User: The target is a bacterial DUF1254 domain-containing protein.

Target sequence: MHQHRQSPRTRFTVRVVWSDRQWEWVTLRPENANFEVDGHIDVDARETWFYQAIASSPVMFRRQAGTGSLYWFVARDATGAYLDGGRSYRLRVPLPVPAGLFWSLTVYDAETRSQIDTDQGAAAVRSLFELDGTLDGDQVDIAFGPQPAEGDAAAWVQTIPGRGWFAYFRIYGPTVAAFDDSWILDDVTAIG

Starting minibinder: ESLYEKLKKTPESDIMLDPMADYLKEKGVISAEEYIQLVGAVQDPKGIDEARKKLVSMMEKELQ

Structure prediction before any mutation:
């Protein structure tokens, strides 16, 4: 057993949202003039006073119910493999999502870091738009892949063969369940 | 160099558009309805350019 153990949650060191999941917190550190991502200072963010003003706001990036928004990042499937645009995947989202206002899942090209650009012309699945009318049960499923989903997924986001991708799961107006581990988001899992 | 131009040069910085909307809503500059429209548009490839312009313009005014 030579693997580094996952650190307990602390105010500045824990990046995974739930143990045994690939989802990570997106954290900016407002206590100094610099941004830190994964323990490295993001030099580009230091050149804009705008980032410094935003990062120093008490409501921004706080893990606090009822205010603002939060992001969970994923670039790997349940097995730990990087998300591959040539493969098909499924995400099961337990309901209700701990979002007082709105939630979404948005897909990005791993190399350009921009919203994925496909013939579908869409990169996101949003609770008040694409998923409206599908959120009455205990879960909703979102499919990903170069071809439309087979089966019962409520939505499909097209991906690009030969391209990696990552996603942000966003919660607007988060409730307490977003922070106390009572609600846990499943990993993205490959299908086929 | 304007804030808008800096954000366009840094693709990763588009994740900051939601924090901008959060700030503007907290300050009462935009309503909850406007907030939902803007954060929804940020996630739409067809709407993100216009949403970015609106958010940055409002932020620049607020941070004067």
């Amino acid at each position: 057993m030579h693997q580094h153990r996952q650190s307990p949650r602390t105010r500045f060191t824990v990046r995974v949202v739930w143990s045994d999941r690939q989802w990570e917190w997106v954290t900016l550190r407002p206590e100094n003039a610099n941004f830190e991502v994964d323990g490295h200072i993001d030099v580009d963010a230091r050149e804009t006073w705008f980032y410094q003003a935003i990062a120093s706001s008490p409501v921004m990036f706080r893990r606090q119910a009822g205010t603002g928004s939060l992001y969970w990042f994923v670039a790997r499937d349940a097995t730990g493999a990087y998300l591959d645009g040539g493969r098909s995947y499924r995400l099961r989202v337990p309901l209700p999502v701990p979002a007082g206002l709105f939630w979404s899942l948005t897909v990005y090209d791993a190399e350009t870091r921009s919203q994925i650009d496909t013939d579908q012309g869409a990169a996101a699945v949003r609770s008040l738009f694409e998923l409206d009318g599908t959120l009455d049960g205990d879960q909703v499923d979102i499919a990903f892949g170069p071809q439309p989903a087979e089966g019962d997924a409520a939505a499909w986001v097209q991906t690009i063969p030969g391209r990696g991708w990552f996603a942000y799961f966003r919660i607007y107006g988060p409730t307490v369940a977003a922070f106390d581990d009572s609600w846990i988001l499943d990993d993205v899992t490959a299908i086929g | 160099e304007s804030l808008y131009e800096k954000l366009k040069k840094t693709p990763e910085s588009d994740i900051m558009l939601d924090p901008m909307a959060d700030y503007l809503k907290e300050k009462g500059v935009i309503s909850a309805e406007e907030y939902i429209q803007l954060v929804g548009a940020v996630q739409d490839p067809k709407g993100i350019d216009e949403a970015r312009k609106k958010l940055v313009s409002m932020m620049e005014k607020e941070l004067q």

All structures and effects on binding here are computed estimates, untested by experiment.

Binder Tyr35 rests against target Leu101 and Tyr172, and binder Pro45 against target Ala122. True or false: Y35A with P45D would cost the binder some binding.

Expert: True, predicted binding falls sharply. No reliable pose emerges, so new contacts are unknown. Removing an aromatic ring or adding charge beside a nonpolar contact could be responsible. The starting design remains the baseline.

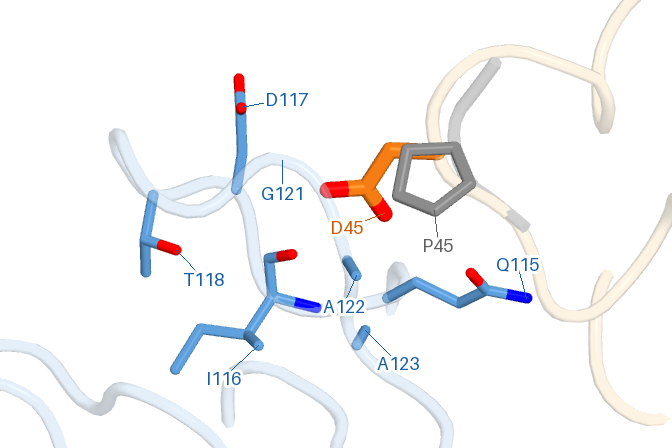
P45D near target Gln115, Gly121 and Ala122, with the old side chain gray, the new one orange and target residues blue. In every panel, a dashed line is a polar contact in that particular model; some don't hold up in repeat predictions, and the text doesn't count them.

User: Binder Leu3 touches target Phe50, Ile15 meets target Tyr71 and Tyr168, and Glu26 meets target Val59. Should I prioritize L3F, I15T and E26K together?

Expert: No, predicted binding falls, and the placement is uncertain. Threonine may cover the tyrosines less well than isoleucine, but its effect isn't isolated.

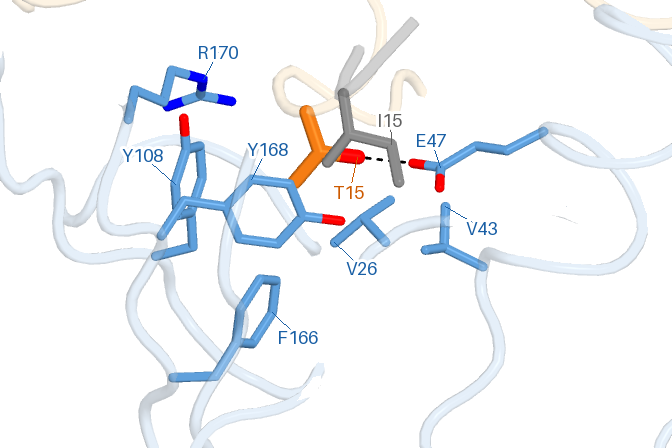
I15T near target Tyr108, Phe166 and Tyr168.

User: At those same positions, is L3F with I15Q and E26R an upgrade or a downgrade?

Expert: A predicted downgrade, again without a dependable pose. Both variants add Phe3, make position 15 polar and reverse the charge at 26, so the cause remains open.

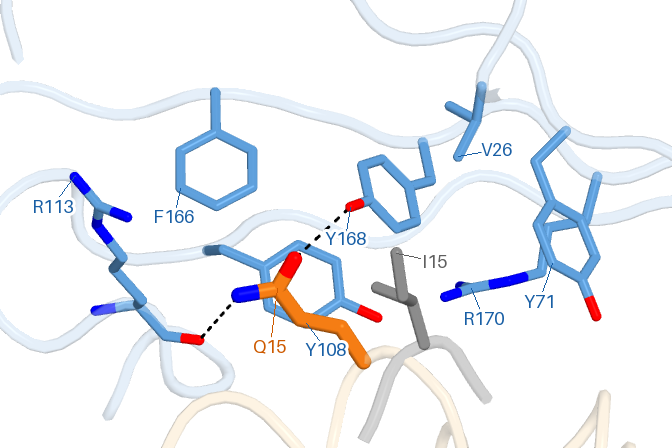
I15Q near target Tyr71, Phe166 and Tyr168.

User: Binder Pro19 touches target Met60, and the backbone of binder Gly40 hydrogen-bonds to target Arg126. Determine whether binding rises after P19F and G40A.

Expert: Yes, it rises greatly in the prediction, making this the baseline. The binder shifts and keeps both contacts, while Phe19 adds target Tyr71 and Ala40 adds target Phe102 and Phe129. Better nonpolar packing probably helps, as may replacing proline and glycine within helices.

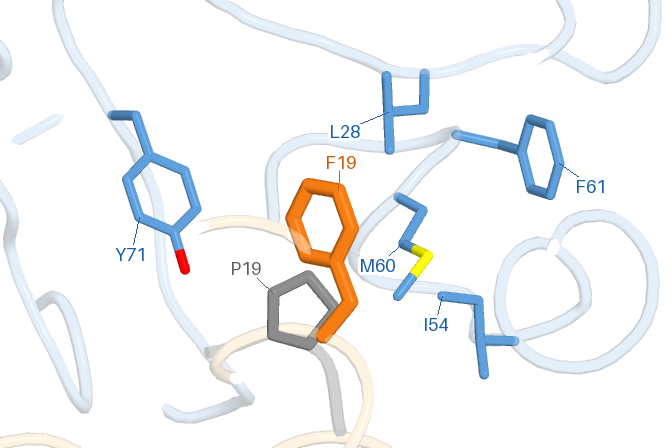
P19F near target Ile54, Met60 and Tyr71.

User: Binder Lys9 and Val56 have no lasting target contacts, while Asp22 touches target Gly68 and hydrogen-bonds to target Ser69. True or false: K9G, D22E and V56L together would cost binding.

Expert: False, predicted binding improves, and this becomes the baseline. In a shifted pose, Gly9 forms a backbone hydrogen bond with target Gln115, Glu22 trades target Ser69 for the Gly68 backbone, and Leu56 reaches target Glu47 and Phe50. Glycine's flexibility may let the loop approach, though the credit can't be divided.

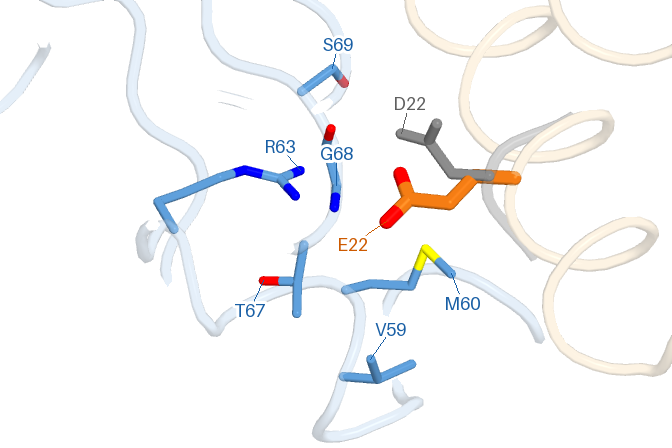
D22E near target Met60, Gly68 and Ser69.

User: Binder Gly9 bonds to target Gln115, Tyr35 touches target Leu101 and Tyr172, and Val39 touches target Phe102 and Tyr172. Should I prioritize G9S, Y35V and V39W together?

Expert: No, predicted binding falls. The binder moves, and Ser9 and Val35 lose contact. Trp39 adds target Leu101, apparently too little to compensate.

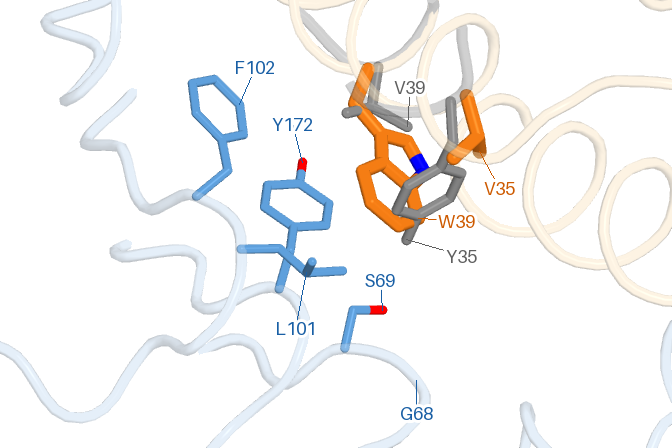
V39W and Y35V near target Leu101, Phe102 and Tyr172.

User: Binder Ile15 meets target Tyr71 and Tyr168, Val42 bonds through its backbone to target Gln115, and Leu56 touches target Glu47 and Phe50. Is I15F with V42S and L56I an upgrade or a downgrade?

Expert: A predicted downgrade. Phe15 and Ser42 keep those partners, but Ile56 loses its own, and binder Asp14 loses a salt bridge to target Arg170. The bulkier ring may disturb the local fit.

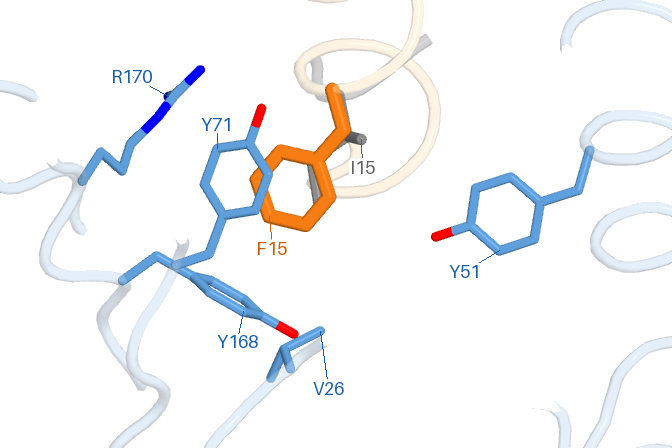
I15F near target Tyr71, Tyr168 and Arg170.

User: Binder Pro11 sits against target Tyr108, Arg113, Phe166 and Tyr168, and Glu60 forms a salt bridge with target Arg46. Determine whether binding rises after P11I and E60L.

Expert: No, predicted binding stays about flat, so the baseline stands. Ile11 keeps those neighbors and adds a backbone hydrogen bond to target Arg113. Leu60 loses contact, and binder Asp14 loses its salt bridge. Gains and losses may cancel.

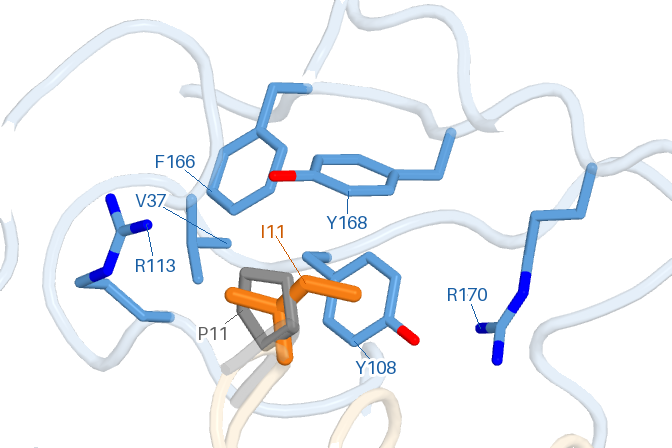
P11I near target Tyr108, Arg113, Phe166 and Tyr168.

User: Binder Ile15 meets target Tyr71 and Tyr168, Arg52 pairs with target Glu47, and Met59 grazes target Phe50 and Ile54. True or false: I15L, R52I and M59L together would cost binding.

Expert: True, binding is predicted to fall. Leu15 keeps both tyrosines, but Ile52 and Leu59 have no lasting contacts. The missing salt bridge is a plausible contributor.

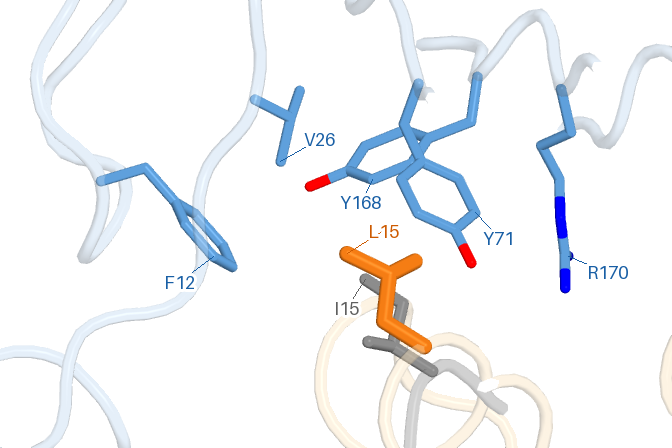
I15L near target Tyr71, Tyr168 and Arg170.

User: Binder Asp44 brushes target Gln115, Gly121 and Arg126, Lys46 brushes target Gly121, and Glu60 pairs with target Arg46. Should I prioritize D44E, K46M and E60Y together?

Expert: No, predicted binding drops. Glu44 gains a salt bridge to target Arg126, Met46 loses contact, and Tyr60 touches target Arg46 without pairing charges. Binder Ile36 and Pro45 also lose target Leu101 and Ala122, respectively, which may outweigh the gain.

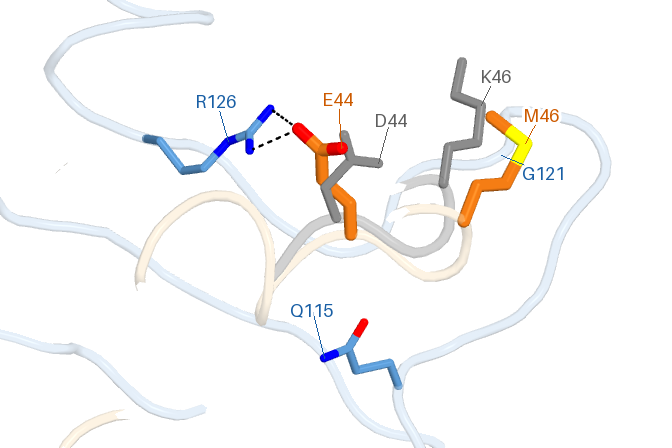
D44E and K46M near target Gln115, Gly121 and Arg126.

User: Binder Leu3 touches target Thr48, Tyr4 touches target Glu47, and Leu56 touches target Glu47 and Phe50. Is L3F with Y4R and L56N an upgrade or a downgrade?

Expert: Neither, the prediction is a sideways move, and the baseline stays. Phe3 reaches target Phe35, Val37 and Val43, and Arg4 forms a salt bridge with target Asp44. These gains may offset Asn56 losing contact.

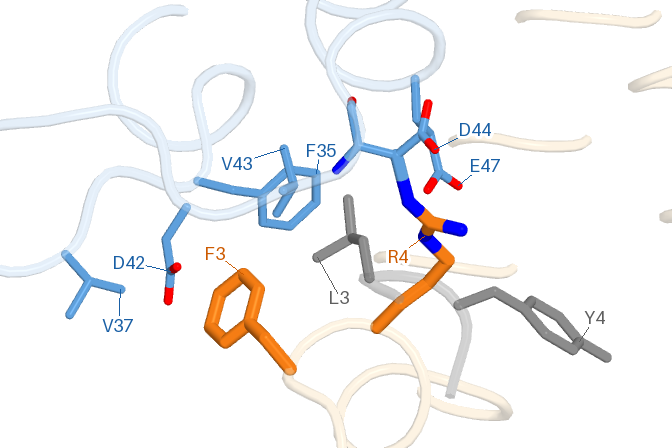
L3F and Y4R near target Phe35, Val37, Val43 and Asp44, with the old binder overlaid on the new pose.

User: Binder Thr10 touches target Arg113, and Met20 lightly contacts target Phe50. Determine whether binding rises after T10A and M20L.

Expert: No, predicted binding falls. Leu20 sits more firmly against target Phe50, but Ala10 only skims target Arg113, and binder Gly9 loses its bond to target Gln115. A loosened loop could explain the decline.

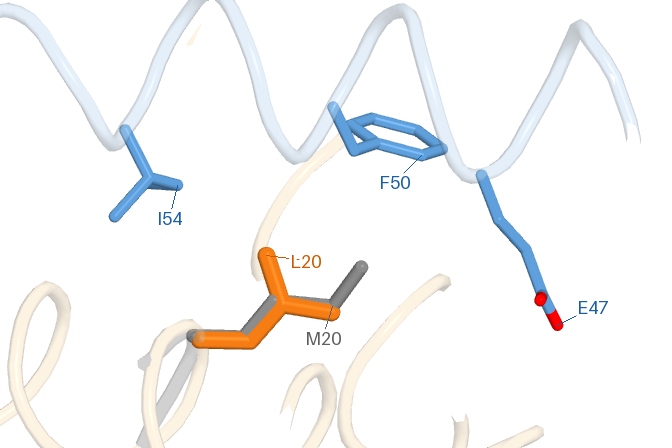
M20L near target Glu47, Phe50 and Ile54.

User: Binder Tyr35 touches target Leu101 and Tyr172, and Ile36 touches target Leu101, Phe102 and Leu128. True or false: Y35R with I36Y would cost binding.

Expert: True, the predicted loss is large. Arg35 makes only glancing contact, Tyr36 loses target Leu101, and binder Glu22 leaves target Gly68. This largely nonpolar patch probably suits tyrosine at 35 better than a charged chain.

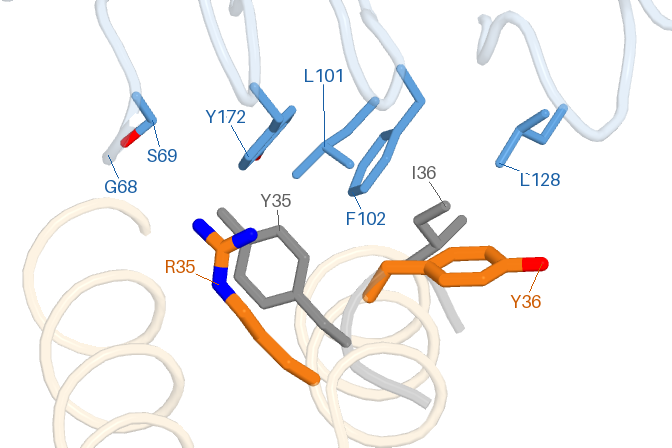
I36Y and Y35R near target Leu101, Phe102, Leu128 and Tyr172.

User: Binder Leu3 touches target Thr48, and Leu63 touches target Phe50. Should I prioritize L3K with L63H?

Expert: There is no particular reason to, as predicted binding is about unchanged and the baseline holds. Lys3 meets target Asp42, and His63 meets target Trp49. These near-terminal positions seem able to swap partners.

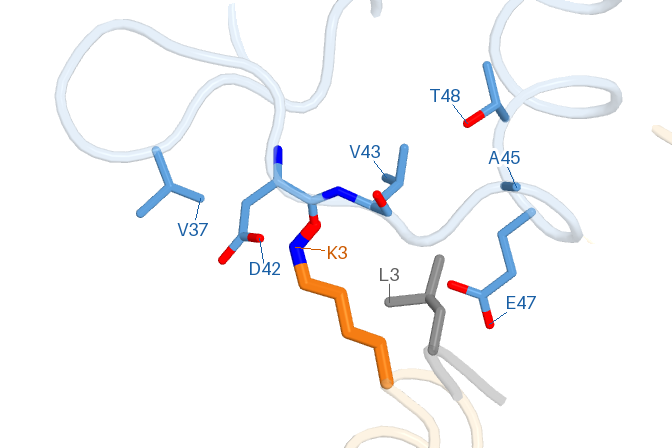
L3K near target Asp42, Val43 and Thr48.

User: Binder Asp14 hydrogen-bonds to target Tyr108 and Gln115 and pairs with target Arg170, while Lys25 grazes target Leu101. Is D14Q with K25Y an upgrade or a downgrade?

Expert: A predicted upgrade, and the new baseline. Gln14 hydrogen-bonds to target Tyr108 and Arg170, Tyr25 settles against target Leu101, and binder Glu22 regains target Ser69. A neutral amide appears sufficient at 14, and the ring may cover the leucine better, but neither is tested alone.

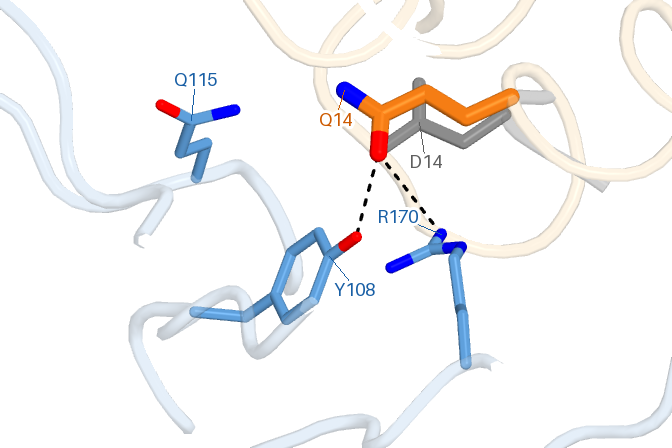
D14Q near target Tyr108, Gln115 and Arg170.

User: Which design is best overall?

Expert: That variant, which carries K9G, D14Q, P19F, D22E, K25Y, G40A and V56L. It has a confidently modeled interface and is predicted to bind far better than the start.

Final sequence: ESLYEKLKGTPESQIMLDFMAEYLYEKGVISAEEYIQLVAAVQDPKGIDEARKKLLSMMEKELQ

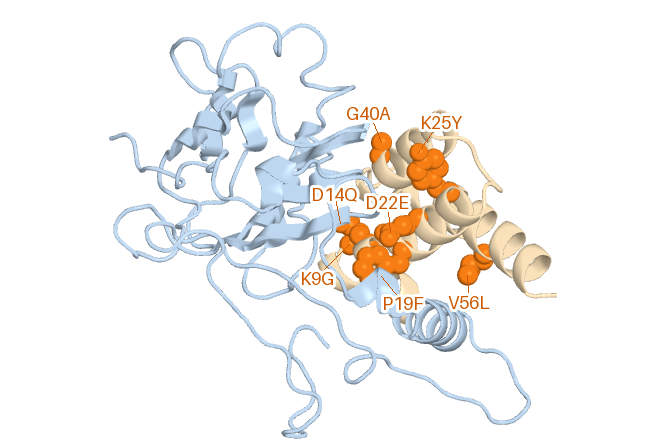
The final complex, with the target pale blue, the binder pale orange and side chains that differ from the start as orange spheres.

User: What does this target want from a binder?

Expert: The predictions favor nonpolar coverage of its aromatic surface. Binder Phe19 meets target Tyr51, Met60 and Tyr71, with Ile15 alongside. Binder Tyr25, Tyr35, Ile36, Val39 and the small Ala40 cover the patch around target Leu101, Phe102 and Tyr172. Binder Met20, Leu56 and Met59 surround target Phe50.

The modeled polar anchors are binder Gln14 and Asp18 at target Arg170, Glu22 at target Ser69, Gln43 at target Ser104, Thr106 and Tyr172, and Arg52 at target Glu47. A flexible Gly9 seems to suit the backbone bond to target Gln115.

Binder positions 3 and 63 look tolerant. The predictions argue against replacing binder Tyr35 or Ile15, or disturbing the Gly9–Thr10 loop, although every such substitution comes bundled with others.